The target is a bacterial DUF7662 domain-containing protein.

Target sequence: MTGEYQALHKYLQDRFADRIVLTFGEIEDLLGFALPEAARMQPQWWGGADPPAPRSAQADAWALASRTATVNMASRSVVFERHSPLDARRAR

Starting nanobody, numbered sequentially along its chain: QVQLQESGGGLVQAGGSLRLSCAASGSAISESRSTWYRQAPGKQREWVATMLKSGFTIYASSVEGRFTLSRDNAKNTVYLQMNSLKPEDTAVYYCNLRVQGESYWGQGTQVTVSS

All structures and outcomes here are computed predictions, untested by experiment.

Problem: In the binder, CDR1's R33 hydrogen-bonds to the backbone of target D29, L30 and L31, CDR2's F56 touches target Y11, and CDR3's R98 meets target G32 and F33. What does R33->T/F56->E/R98->F do?

Solution: The modelled interaction gets much stronger, and this variant becomes the parent. T33 keeps the backbone bond to target D29, E56 forms a salt bridge with target R15, and F98 covers target E28, D29, G32 and F33. Binder K53 also pairs with target D29. Charge pairing and aromatic packing probably help, but no single change can take the credit.

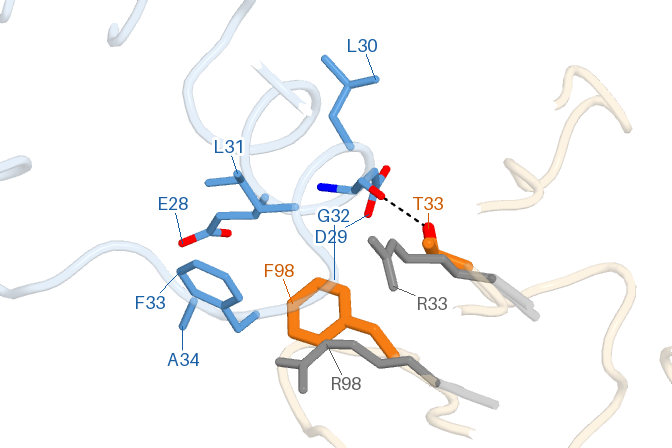
R98->F and R33->T, with old side chains gray, new ones orange, and target E28 through A34 blue. Here and below, any dashes link polar atoms that lie close in one sampled model; the discussion ignores those that don't recur across predictions.

Problem: Binder I58, in CDR2, rests against K10 and Y11 on a target helix. How does I58->T fare?

Solution: It is a far poorer predicted binder, so the parent stays. T58 only grazes target K10, suggesting that threonine is too small and polar for this patch.

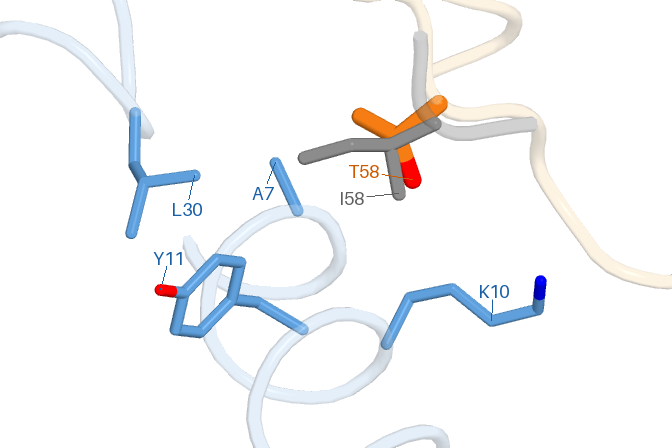
I58->T beside target A7, K10, Y11 and L30.

Problem: Binder L52, also in CDR2, touches target L30. What follows from L52->N?

Solution: Predicted binding is about the same, and the parent stays. N52 shifts to target D29, which gains hydrogen bonds from binder T33 and K53 but loses its salt bridge to K53. These gains and losses may cancel.

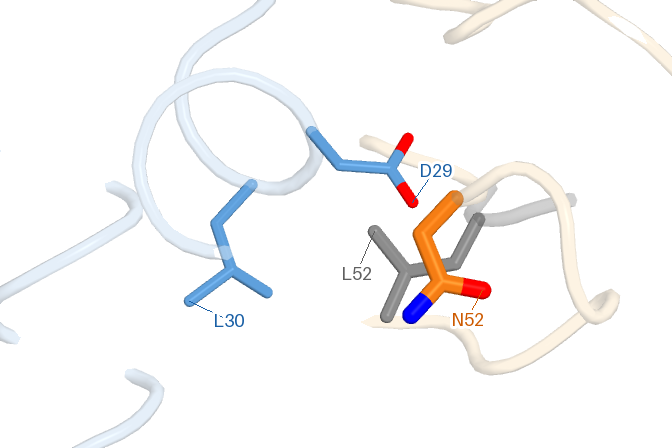
L52->N beside target D29 and L30.

Problem: What if the same leucine against target L30 undergoes L52->W?

Solution: The variant underperforms in silico and is dropped. W52 touches target Y11 and L30 and hydrogen-bonds to the L30 backbone. The added contacts do not explain the decline, though the large ring may fit awkwardly.

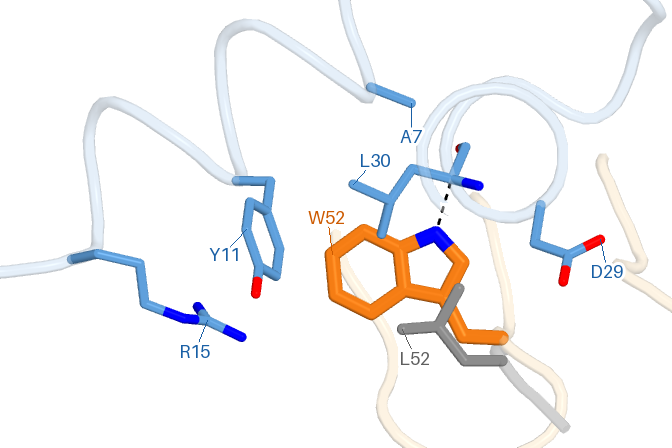
L52->W amid target A7, Y11, R15, D29 and L30.

Problem: Binder S103, in CDR3, hydrogen-bonds to the backbone of target G32. What is the effect of S103->R?

Solution: The variant is expected to be a stronger binder and becomes the parent. R103 keeps that bond and also lies against target F33, probably because its longer side chain can reach across the loop.

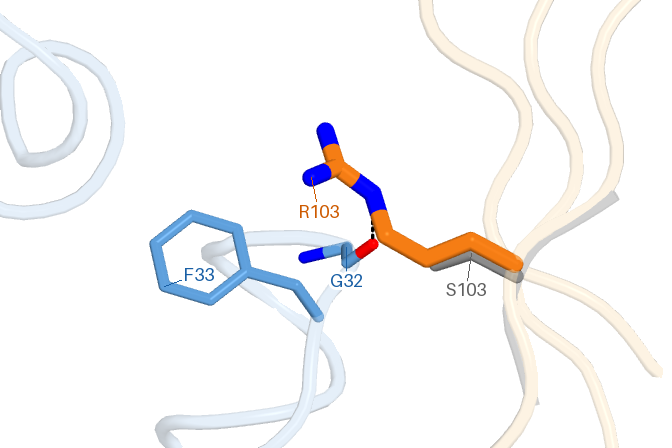
S103->R beside target G32 and F33.

Problem: Binder Y59 in CDR2 brushes target K10, F98 covers target E28 and G32 through A34, and R103 meets target G32 and F33. How does Y59->F/F98->D/R103->F compare?

Solution: The modelled interaction gets much weaker, and the parent stays. F103 takes over the patch that F98 covered, but D98 sits near the similarly negative target D29, which loses its bonds to binder T33 and K53. Repulsion is a plausible contributor, although this variant does not isolate it.

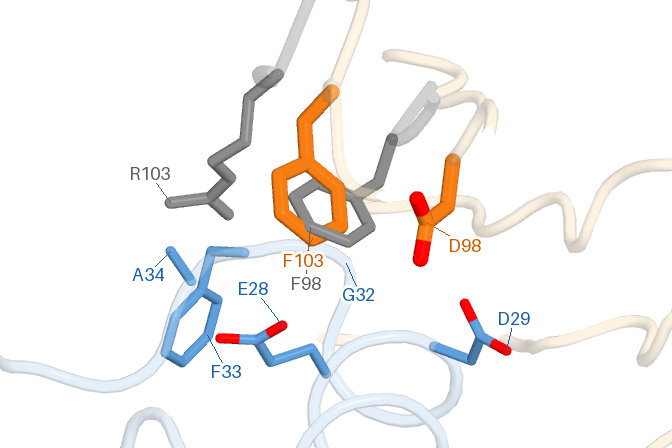
F98->D and R103->F near target E28, D29 and G32 through A34.

Problem: Binder E56 forms a salt bridge with target R15. What happens with E56->Y?

Solution: The two designs are about level in silico, so E56 remains. Y56 hydrogen-bonds to target R15 and leans on target Y11, which may make up for the lost charge pair.

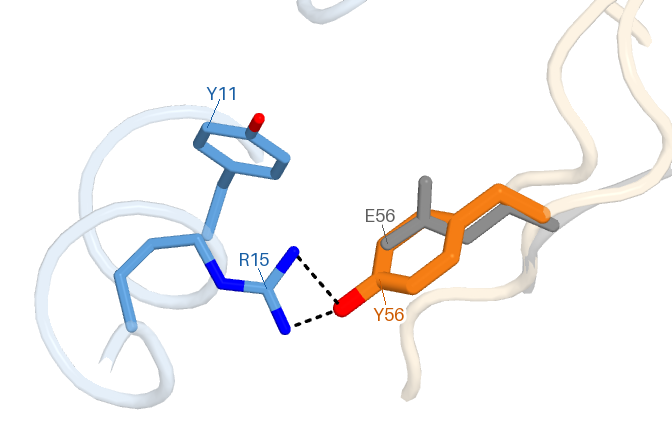
E56->Y beside target Y11 and R15.

Problem: Binder L52 touches target L30, E56 pairs with target R15, and F98 covers the patch around target F33. What comes of L52->H/E56->L/F98->L?

Solution: A much poorer predicted binder results, and the parent stays. The variant cannot be placed reliably on the target, so contacts offer no explanation. Removing both a charge partner and an aromatic ring may contribute.

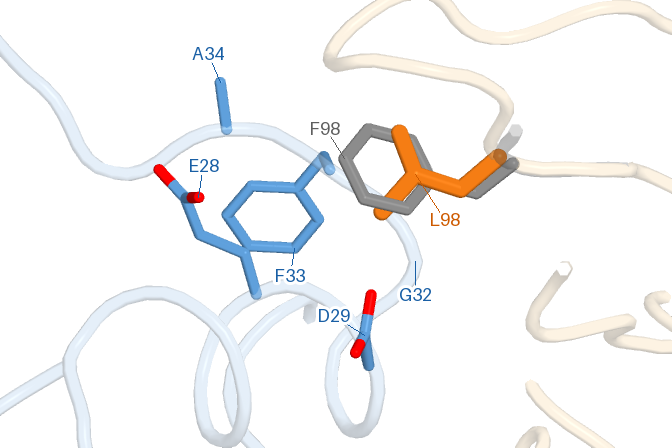
F98->L near target E28, D29 and G32 through A34.

Problem: Binder Q100, in CDR3, has no consistent contact with the target. What does Q100->R do?

Solution: The modelled interaction is essentially unchanged, and Q100 remains. Arginine finds no lasting partner either, presumably because this position lies outside the interface.

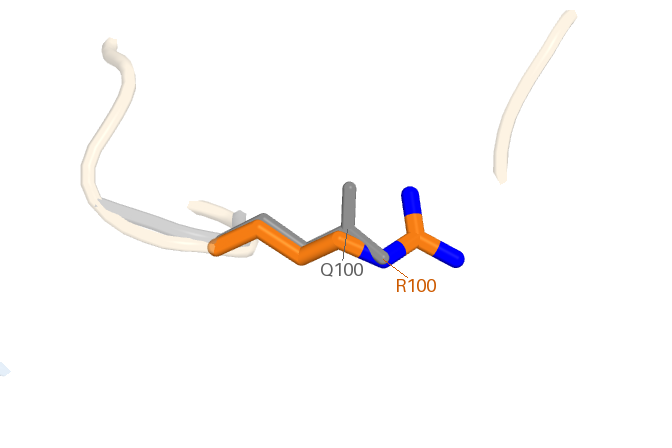
Q100->R, with no target residue close enough to draw.

Problem: Binder F98 lies over target E28, G32, F33 and A34. How does F98->I fare?

Solution: It underperforms by a wide margin in silico, so F98 remains. I98 reaches only target G32 and F33, and binder T33 loses its backbone bond to target D29. A flat ring probably spans this junction of helix and loop better than a short, branched side chain.

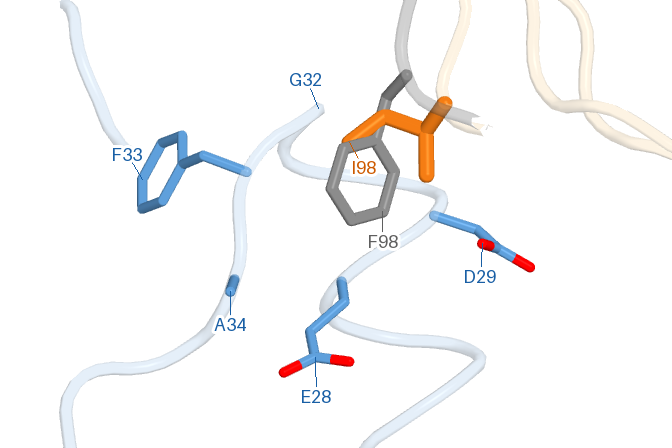
F98->I near target E28, D29 and G32 through A34.

Problem: Binder L52 meets target L30, while F98 and R103 share target G32 and F33. What is the result of L52->Y/F98->W/R103->F?

Solution: This variant is expected to be a far weaker binder and is dropped. Its placement is too uncertain to read contacts from. Crowding by the new rings is possible, particularly as tryptophan alone at 52 is also unfavorable.

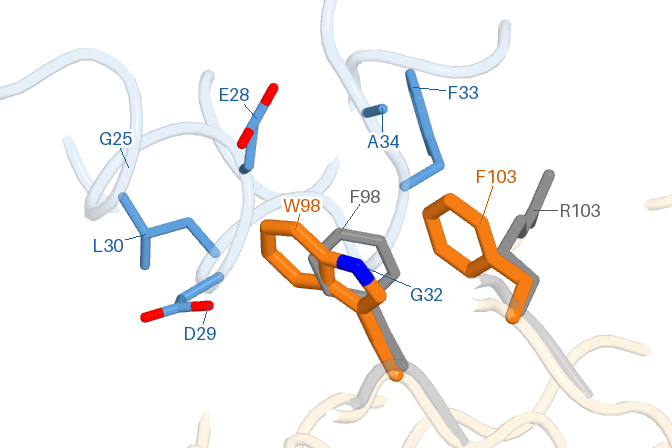
F98->W and R103->F overlaid on the parent's pose, near target E28, D29, G32 and F33.

Problem: Binder I58 touches target K10, Y11 and L30, whereas binder S32 in CDR1 and Q100 make no lasting contact. How does S32->N/I58->L/Q100->G compare?

Solution: Predicted binding holds steady, and the parent stays. Binder N32 and G100 remain unengaged, and R103 touches target G32 without its former hydrogen bond. L58 meets target A7, K10 and Y11, so a similarly sized hydrophobic residue appears to serve.

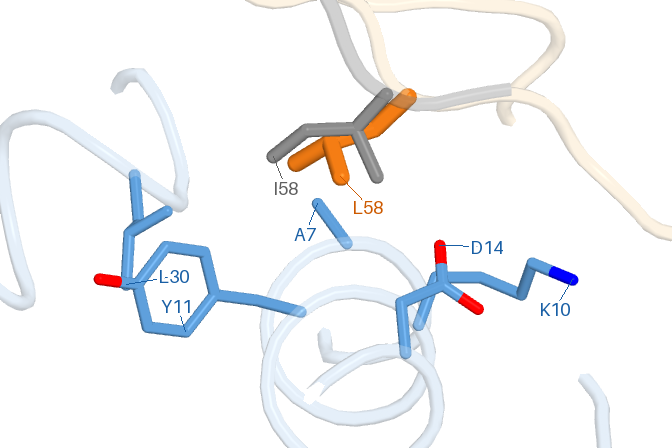
I58->L amid target A7, K10, Y11, D14 and L30.

Problem: What if that isoleucine against target K10, Y11 and L30 becomes aromatic, with I58->F?

Solution: It is a comparable predicted binder, and I58 remains. F58 touches target A7, Y11 and L30. Taken with threonine and leucine, this suggests that nonpolar bulk matters more here than exact shape.

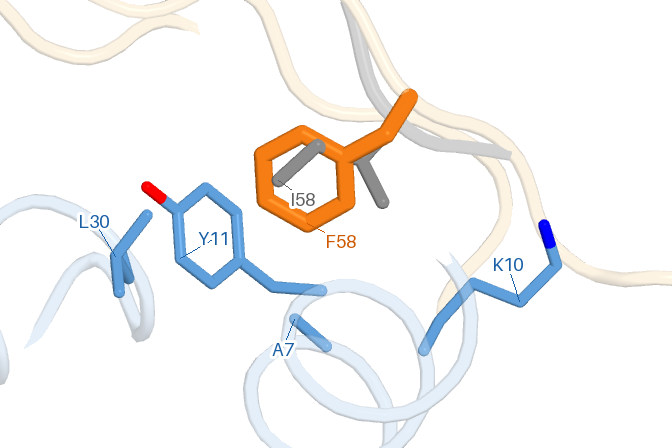
I58->F beside target A7, K10, Y11 and L30.

Problem: Binder R103 bonds to the target G32 backbone and rests on target F33. What follows from R103->A?

Solution: The modelled interaction gets weaker, so R103 remains. A103 only skims target G32, its methyl group apparently replacing neither the hydrogen bond nor the reach to F33.

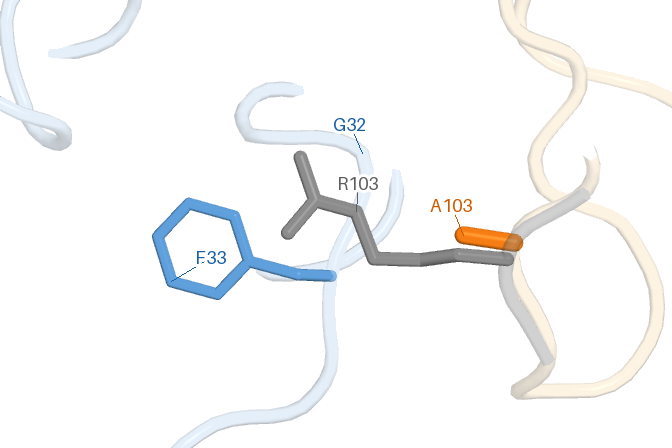
R103->A beside target G32 and F33.

Problem: Binder T33 bonds to the target D29 backbone, L52 touches target L30, and E56 pairs with target R15. What does T33->Y/L52->Y/E56->S do?

Solution: In silico it greatly underperforms the parent, which is kept. No dependable binding arrangement emerges, leaving the cause open. Two tyrosines might crowd the target helix while serine gives up the salt bridge.

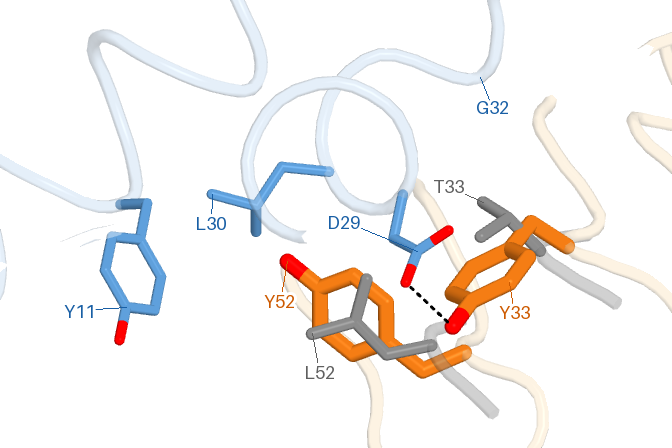
T33->Y and L52->Y near target Y11, D29, L30 and G32.

Problem: Binder T50, in CDR2, lightly contacts target A7 and L30. What happens with T50->A?

Solution: A weaker binder is expected, and T50 remains. A50 has no consistent target contact. Threonine may fill a small gap or support its neighbors, though such faint contacts explain little.

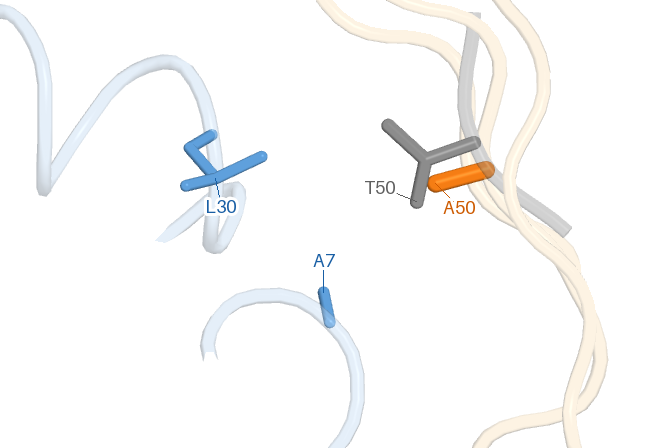
T50->A beside target A7 and L30.

Problem: Binder T50 grazes target A7 and L30, Y59 brushes target K10, and CDR3's G101 just reaches target A34. How does T50->L/Y59->W/G101->E fare?

Solution: The modelled interaction gets far weaker, and the parent stays. L50 and W59 still make only glancing contacts, while E101 approaches target E28. Repulsion between these acids may contribute, but the changes are not tested separately.

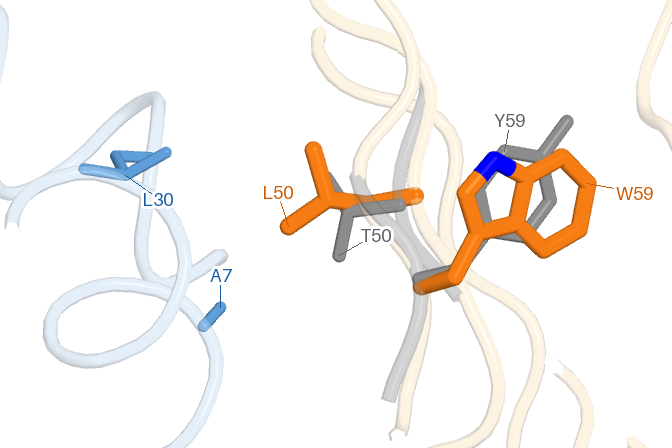
T50->L and Y59->W with target A7 and L30.

The best design overall carries R33->T/F56->E/R98->F/S103->R. It is a far better predicted binder than the starting nanobody, with a confidently modelled interface.

Final sequence: QVQLQESGGGLVQAGGSLRLSCAASGSAISESTSTWYRQAPGKQREWVATMLKSGETIYASSVEGRFTLSRDNAKNTVYLQMNSLKPEDTAVYYCNLFVQGERYWGQGTQVTVSS

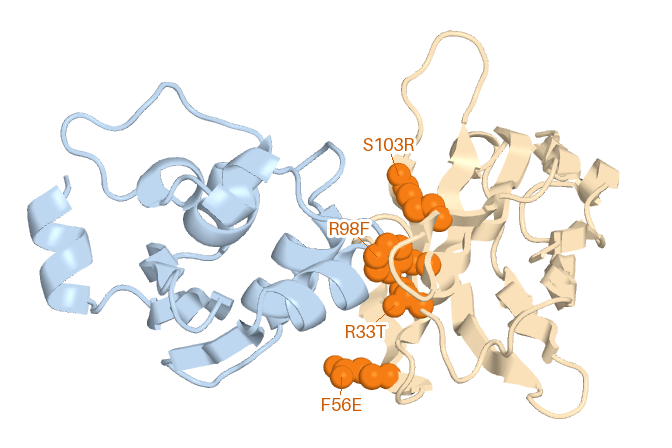
The final complex, with the target pale blue, the binder pale orange, and side chains that differ from the start as orange spheres.

Against this target, the predictions favor phenylalanine at binder position 98, spanning target E28 and the G32 to A34 loop, and arginine at 103, combining a backbone hydrogen bond with contact to target F33. Position 58 needs a substantial hydrophobic side chain against target Y11, with isoleucine, leucine and phenylalanine all serving. Position 56 accepts glutamate or tyrosine as a partner for target R15, 52 accepts the medium-sized leucine or asparagine, and 50 prefers threonine to alanine.

Around these, binder T33 and K53 hold target D29, framework W47 lies against target Q6, A7 and K10, and framework E64 pairs with target K10, although none is tested alone. The predictions disfavor threonine at 58, isoleucine at 98, tryptophan at 52 and alanine at 103. Less certainly, since the evidence comes from combined changes, they also argue against placing acidic side chains near target E28 and D29.